The starting design was a helical minibinder of 91 residues, directed at an arthropod myosin alkali light chain.

Target sequence: MAADLSGKDVERAQFVFSIYDSDGTGAVDCCELGGVLRALNLNPTCATIEKLGGTKKKGEKKLTLDEFLPIFSACKKDKDQGVYEDFLECLKLYDKAENGTMLGAELSHTLLSLGERLEDKEVDEVLKDCLDPEDDEGMVQYVPFLKKLMAA

Starting sequence: MRKREEKREVRRRVLKKEILNIIMSILIEVIFRLEQEYESGESSGEEEDEDEEEYRYRKRILKIKKEFKKRNKKRYRERREEILEILREER

This is the structural model for those sequences.
Amino acid sequence: MAADLSGKDVERAQFVFSIYDSDGTGAVDCCELGGVLRALNLNPTCATIEKLGGTKKKGEKKLTLDEFLPIFSACKKDKDQGVYEDFLECLKLYDKAENGTMLGAELSHTLLSLGERLEDKEVDEVLKDCLDPEDDEGMVQYVPFLKKLMAA
Amino acid sequence: MRKREEKREVRRRVLKKEILNIIMSILIEVIFRLEQEYESGESSGEEEDEDEEEYRYRKRILKIKKEFKKRNKKRYRERREEILEILREER
Repeated sequence: MAADLSGKDVERAQFVFSIYDSDGTGAVDCCELGGVLRALNLNPTCATIEKLGGTKKKGEKKLTLDEFLPIFSACKKDKDQGVYEDFLECLKLYDKAENGTMLGAELSHTLLSLGERLEDKEVDEVLKDCLDPEDDEGMVQYVPFLKKLMAA
Repeated sequence: MRKREEKREVRRRVLKKEILNIIMSILIEVIFRLEQEYESGESSGEEEDEDEEEYRYRKRILKIKKEFKKRNKKRYRERREEILEILREER
């Protein structure tokens, strides 16, 4: 069932699983399934996470690594995870000059305003890591930003 | 000590994915707003608005809407239903 995972995929899964297995029991709570998949550079929808066995409440069900590997494989095959082109088209909405730049202040403000699940400092941490400094006119290049966000 | 640094890197990857989800939600909400404008009949009177920049922006969004929905049917449907549920609760 997980036979189409490479050895590197399994190693990555083991590593991420060990981080979420804080008690060292060999099992991770299914409410963490979305976080585990995202840590493995996947971006499933909430419906996909639920279909694959994710739960909303802690303590309902636990998942071993052996049970997780088929889930990881299935999620990798899911088409609806967002591709670079989708994210690029979104940021292009802010690029009125169609020259590959947008106002850095506008990007920052939008992410802070719409990031309901994230604290302001978490958004700032990602921007500091992935976003090049503004130029003299306050503009940033969003293609390099997006590539850094999506890097594995 | 090494475990802490590795945990921080994993957390950072998760944060990056959450930022990508915010970016995706922006586009879905823009598309949803345009659909609401058409349903209310508001855009039918907008022919009096001769602002070329606004017209090009709307046209670009409509093109994006078609391609995006084709690739992201499930994600668009999920977010749209979430928005509709929020609006029903506010009524």

The binder's first helix ran along a largely hydrophobic target surface. Its Leu15, Ile19, Leu20, Ile22, Ile23 and Ile26 lay against target residues including Phe87, Leu91, Leu111, Leu114, Val126 and Leu149. Binder Arg11, Arg12 and Lys16 paired with the target's acidic Glu122, Glu125 and Asp129, while the third and fourth helices added contacts around target Asp80 and Asp86. All structures and binding effects described here were computed, not measured.

## Step 1

The binder was changed by L27V+K74L, and the predicted result was impaired binding. Binder Val27 still touched target Cys90 and added Leu93. In the fourth helix, Leu74 stayed beside target Asp80 but could not form the lysine's salt bridge to Asp78, a possible source of the loss. The starting design remained the running best.

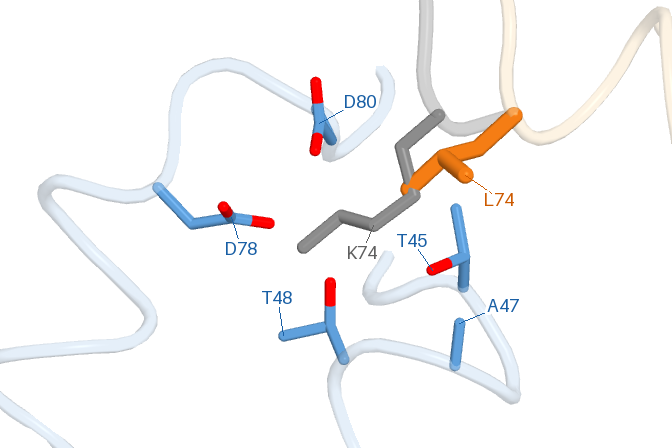
K74L near target Asp78 and Asp80, with the old side chain gray, the new one orange and target residues blue. These views use one predicted model apiece and draw its polar contacts as dashes; the text counts only contacts that most of the models share.

## Step 2

E18L+I23H+E78D greatly weakened the predicted interaction and was dropped. No reliable bound arrangement emerged, so the new contacts were unknown. Binder Glu18 had paired with target Arg38 and Arg117, and Glu78 had bonded to the backbone of target Ala47. Placing a polar histidine where binder Ile23 met target Phe87, Cys90 and Leu91 may have been especially costly.

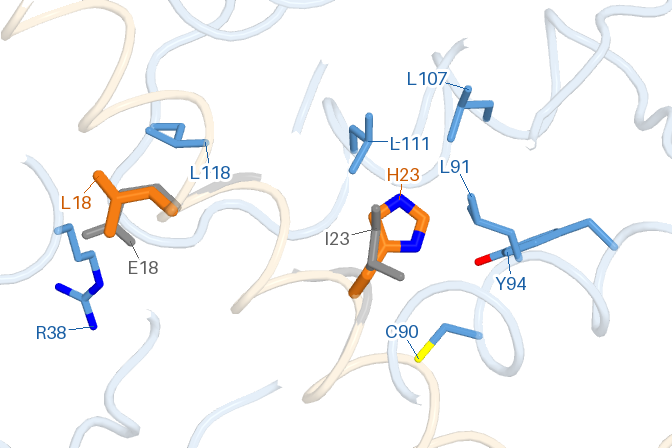
I23H and E18L, with target Arg38, Cys90, Leu91 and Leu118.

## Step 3

For predicted binding, E18Y+R60E was essentially inconsequential, and the running best stood. Binder Tyr18 lay against target Arg38, Arg117 and Leu118, so ring packing may have compensated for the glutamate's lost salt bridges. In the third helix, binder Arg60 had only grazed target Lys92 and Leu93, and Glu60 made no lasting contact.

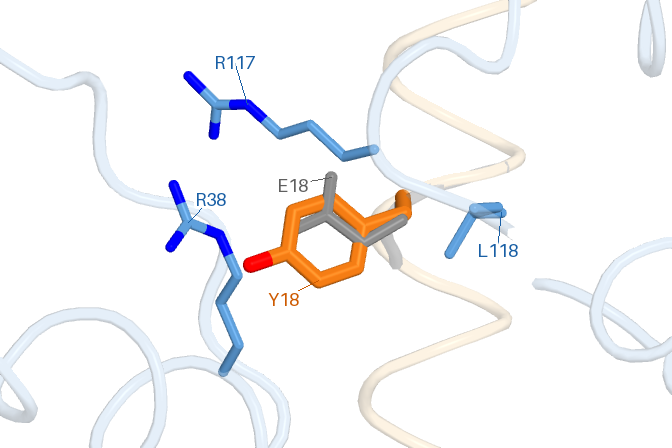
E18Y beside target Arg38, Arg117 and Leu118.

## Step 4

After L15R+I26L+L27F, modelled binding was impaired, and the changes were discarded. Binder Arg15 gained salt bridges to target Glu122 and Glu125 but gave up the leucine's contact with Val126. Binder Leu26 lost target Tyr94, while Phe27 added Leu93. The new charge pairs apparently did not repay the lost hydrophobic packing.

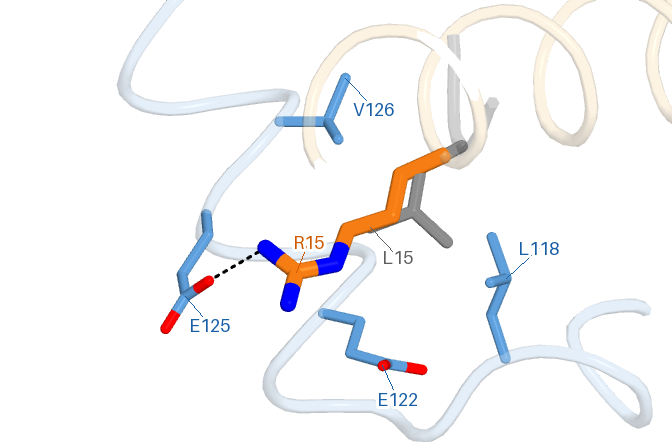
L15R among target Leu118, Glu122, Glu125 and Val126.

## Step 5

L15Q+L20T+K74Y sharply weakened the predicted interaction and was not kept. The binder could not be placed with certainty. Its Leu15 had rested against target Glu122 and Val126, and its Leu20 against Phe87, Leu149 and Met150. Making both polar plausibly undermined the helix's binding face, although binder Lys74, the partner of target Asp78, was removed too.

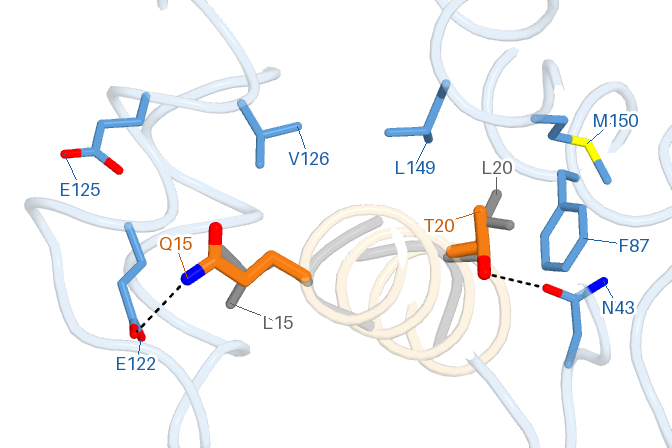
L20T and L15Q, with target Phe87, Val126, Leu149 and Met150.

## Step 6

For predicted binding, K7P+V14A was beneficial, and this design became the running best. Binder Pro7 kept the contact with target Ile19, and Ala14 kept those with Arg38 and Ala39. Nearby, binder Val10 reached target Val16, while binder Arg11 left Glu122 for target Tyr20 and the backbone of Ile19. A smaller residue at 14, or proline near the helix's start, may have let this end settle closer.

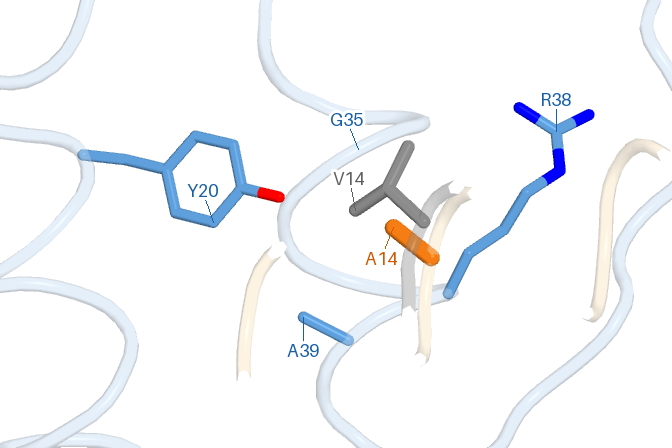
V14A facing target Tyr20, Gly35, Arg38 and Ala39.

## Step 7

The binder next received N21A+E78V, which impaired predicted binding and was dropped. Binder Ala21 could not form the asparagine's hydrogen bond to target Asn43. Binder Glu78 had bonded to target Thr45 and the Ala47 backbone, whereas valine held no stable contact. Both changes removed polar groups from sites that offered hydrogen-bonding partners.

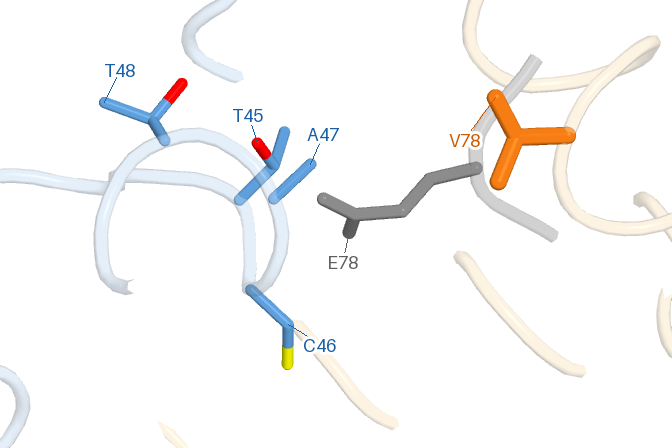
E78V near target Thr45, Cys46 and Ala47.

## Step 8

K16R+I19L+I23V greatly weakened the modelled interaction, leaving the running best in place. Binder Arg16 exchanged the salt bridge with target Asp129 for backbone bonds to Lys148 and Ala151, and lost Val126. Binder Leu19 lost target Leu149, and Val23 lost Cys90. Packing thinned at neighboring helical turns, but no single change could be blamed.

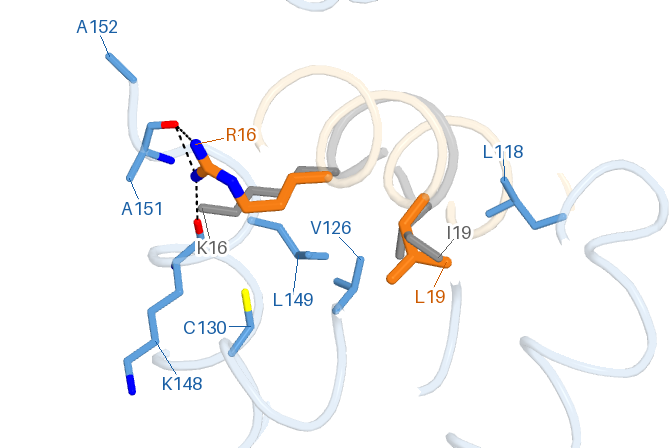
K16R and I19L, with target Val126, Lys148, Leu149 and Ala151.

## Step 9

For predicted binding, P7W+L15N+M24W was very harmful, and it was discarded. Binder Trp7 still touched target Ile19. Binder Trp24 extended the methionine's contacts with target Asp86 and Phe87 to Thr45, Gln81 and Gly82. Binder Asn15, however, left target Glu122 and Val126 and met only Leu118. Losing the leucine, or accommodating the bulky rings, may have outweighed the wider contact.

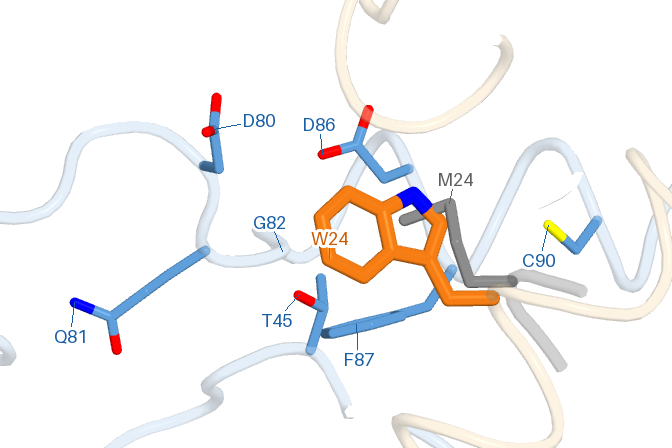
M24W among target Thr45, Gln81, Gly82, Asp86 and Phe87.

## Step 10

With P7E+R12Q+R71M, the predicted result was impairment, so the changes were not kept. Binder Glu7 remained against target Ile19, but Gln12 lost the salt bridge to target Glu125 and Met71 lost that to Asp86. Neutral side chains probably suited these acidic patches less well than arginine.

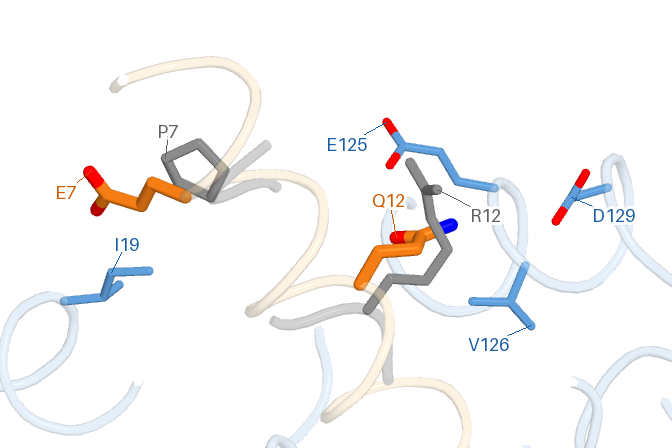
R12Q and P7E, with target Ile19, Glu125 and Asp129.

## Step 11

K16R+K17Q weakened the predicted interaction and was dropped. As in step 8, binder Arg16 bonded to the backbone of target Lys148 and Ala151 and gave up Asp129. Binder Gln17 kept the hydrogen bond to target Asn41 and added bonding to Asn43. The added bonds seemed a poor exchange for the lysines' contacts.

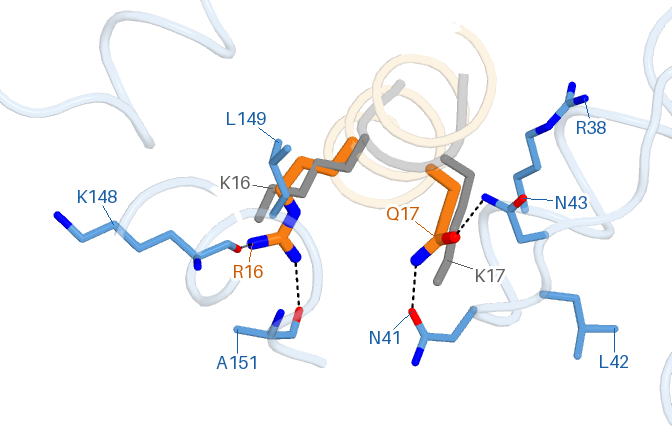
K16R and K17Q, with target Asn41, Asn43, Lys148 and Ala151.

## Step 12

For modelled binding, R8N+E78Y was harmful, and the running best stood. Binder Asn8 lost the arginine's salt bridge to target Glu125. Binder Tyr78 touched target Ala47 but lacked the glutamate's hydrogen bonds to Thr45 and the Ala47 backbone. Either polar loss could have contributed.

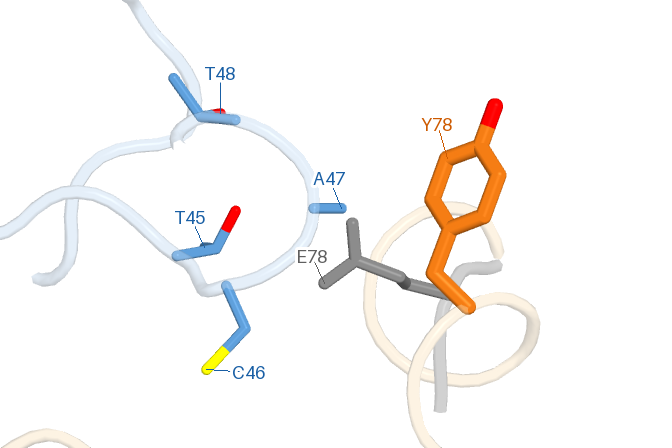
E78Y beside target Thr45, Cys46 and Ala47.

## Step 13

The binder was changed by R8E+L15I+N21L, and predicted binding suffered, so the variant was set aside. Binder Ile15 preserved the contacts with target Glu122 and Val126 and added Leu118. The likelier costs were binder Glu8, which put a negative charge in place of target Glu125's partner, and Leu21, which could not bond to target Asn43.

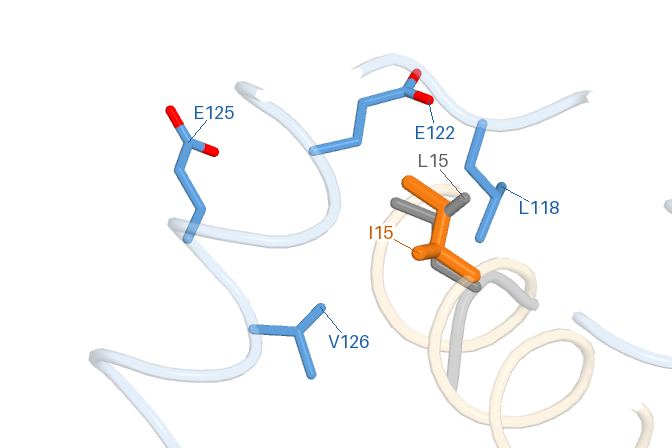
L15I against target Leu118, Glu122 and Val126.

## Step 14

A14K+K16Y+L20I greatly weakened the predicted interaction and was discarded. Binder Lys14 touched target Gly35 instead of Arg38 and Ala39, perhaps being too long and too positive to sit beside the arginine. Binder Tyr16 reduced the salt bridge with target Asp129 to a hydrogen bond, and Ile20 lost target Met150.

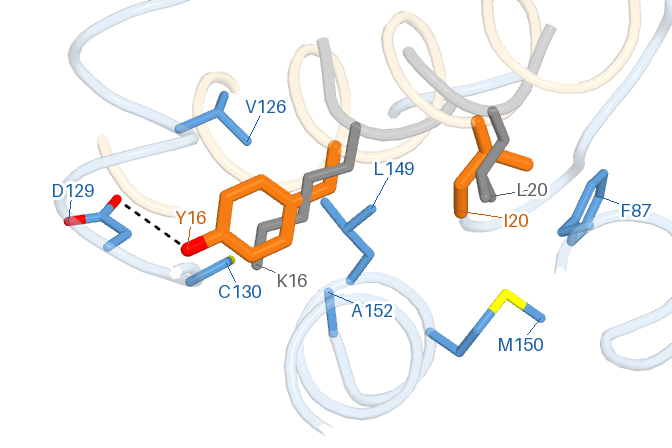
K16Y and L20I, with target Phe87, Asp129, Leu149 and Met150.

## Step 15

For predicted binding, R2F+I23V+E29V was beneficial, and it gave the new running best. Binder Phe2 made no lasting contact, and Val29 only brushed target Tyr94 and Leu114. Binder Val23 kept target Phe87 and Leu91 but lost Cys90, while binder Ile22 gained Thr110 and Ile26 gained Leu91. The helix may have reseated, but the contacts did not clearly explain the gain. I23V had also appeared in step 8, so it was evidently tolerable with suitable partners.

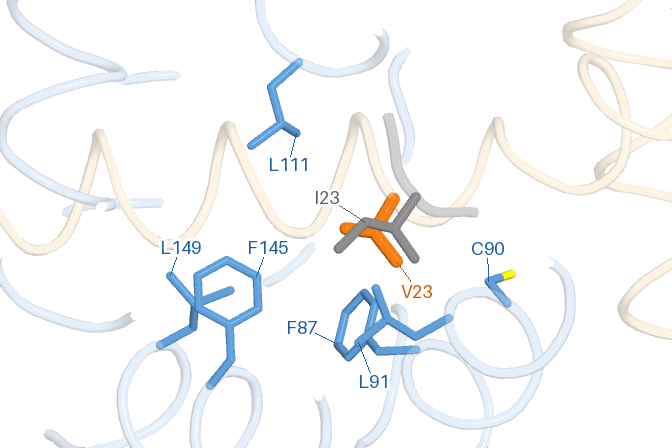
I23V among target Phe87, Cys90 and Leu91.

## Step 16

The binder then received F68Q+N72H+K73P, which enhanced predicted binding and was carried forward. None of these positions had held a stable contact in the running best. Binder Gln68 now hydrogen-bonded to target Glu89 and His72 to Asp80, while Pro73 may have stiffened the start of the fourth helix. These gains apparently outweighed the loss of binder Glu18's salt bridge to target Arg38.

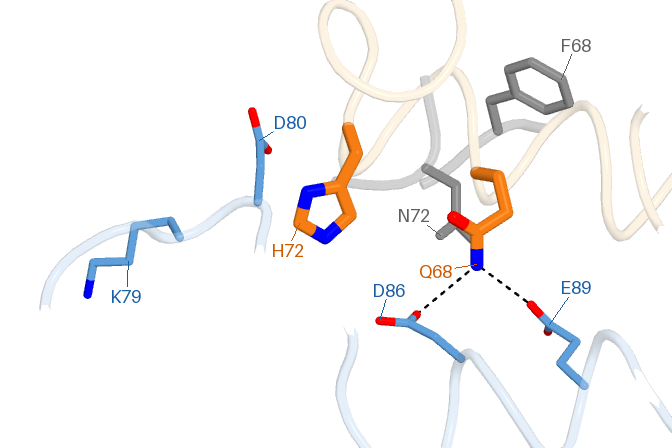
F68Q and N72H near target Asp80 and Glu89, with the old binder overlaid on the new pose.

## Step 17

K74R+R75L weakened the modelled interaction and was dropped. Binder Arg74, like the lysine, sat near the similarly charged target Lys51. Binder Arg75 had touched target Thr45, bonded to the backbone of Asp80 and Gln81, and paired with Asp86. Leucine kept none of this, making it the likelier cause.

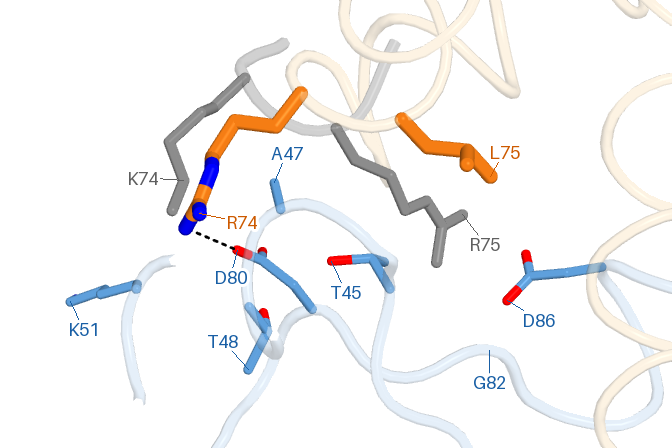
R75L and K74R, with target Thr45, Lys51, Asp80 and Asp86.

## Step 18

For predicted binding, K17Q+I26L was harmful, and it was not kept. Binder Gln17 traded a hydrogen bond to target Asn41 for bonding to Asn43. Binder Leu26 kept target Cys90 and Tyr94 and gained Thr110, but lost Leu91 and Leu93, suggesting a poorer fit than isoleucine. Farther away, binder Arg75 lost its salt bridge to target Asp86.

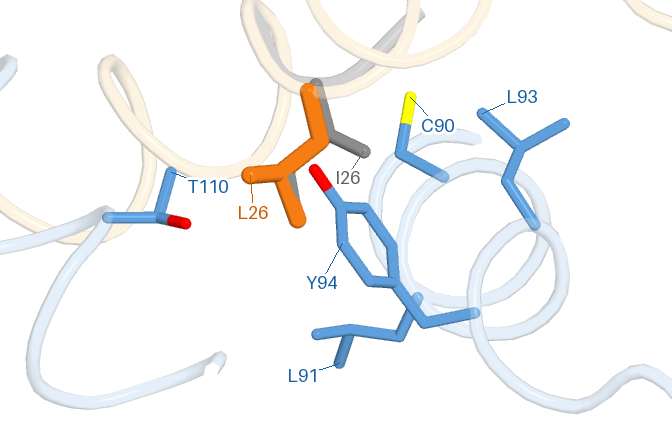
I26L among target Cys90, Leu91, Leu93, Tyr94 and Thr110.

## The final design

The design from step 16 was the overall best, carrying R2F+K7P+V14A+I23V+E29V+F68Q+N72H+K73P. Its interface was modelled with confidence, and its predicted binding was far better than that of the start.

Final sequence: MFKREEPREVRRRALKKEILNIVMSILIVVIFRLEQEYESGESSGEEEDEDEEEYRYRKRILKIKKEQKKRHPKRYRERREEILEILREER

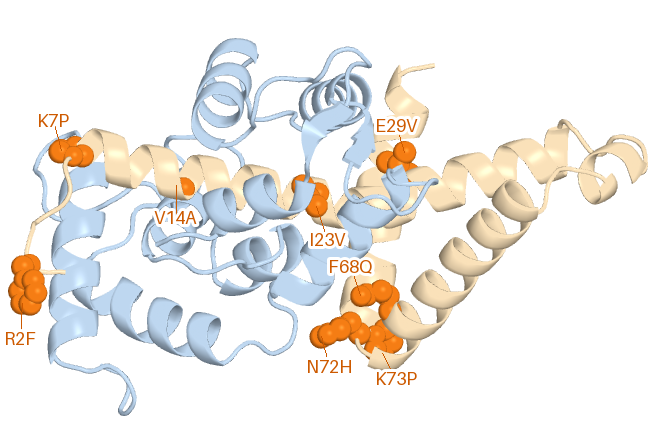
The final complex, with the target pale blue, the binder pale orange and side chains differing from the start as orange spheres.

Because changes always came in groups, preferences at individual positions remained inferences. The predictions favored an aliphatic face on the binder's first helix: Leu15 against target Val126, Ile19 against Leu111 and Leu149, Leu20 against Phe87 and Met150, Ile22 against Leu114, and Val23 and Ile26 around Leu91. A small residue suited binder position 14, beside target Arg38 and Ala39.

Around this core, the predictions favored polar side chains matched to the target's acids. These were the binder's Lys16 for target Asp129, Arg75 for Asp86 and the nearby backbone, Gln68 for Glu89 and His72 for Asp80. Keeping binder Arg8, Arg12, Lys17 and Glu78 was also favored, whereas position 18 appeared more tolerant.

The predictions disfavored designs with polar residues at binder positions 15, 20 or 23, a long basic residue at 14, or replacements for Lys16 and Arg75. Even swaps of leucine and isoleucine at 19, 20 and 26 lost contacts in designs that fared worse, suggesting that this target favored a particular side-chain shape as well as hydrophobicity.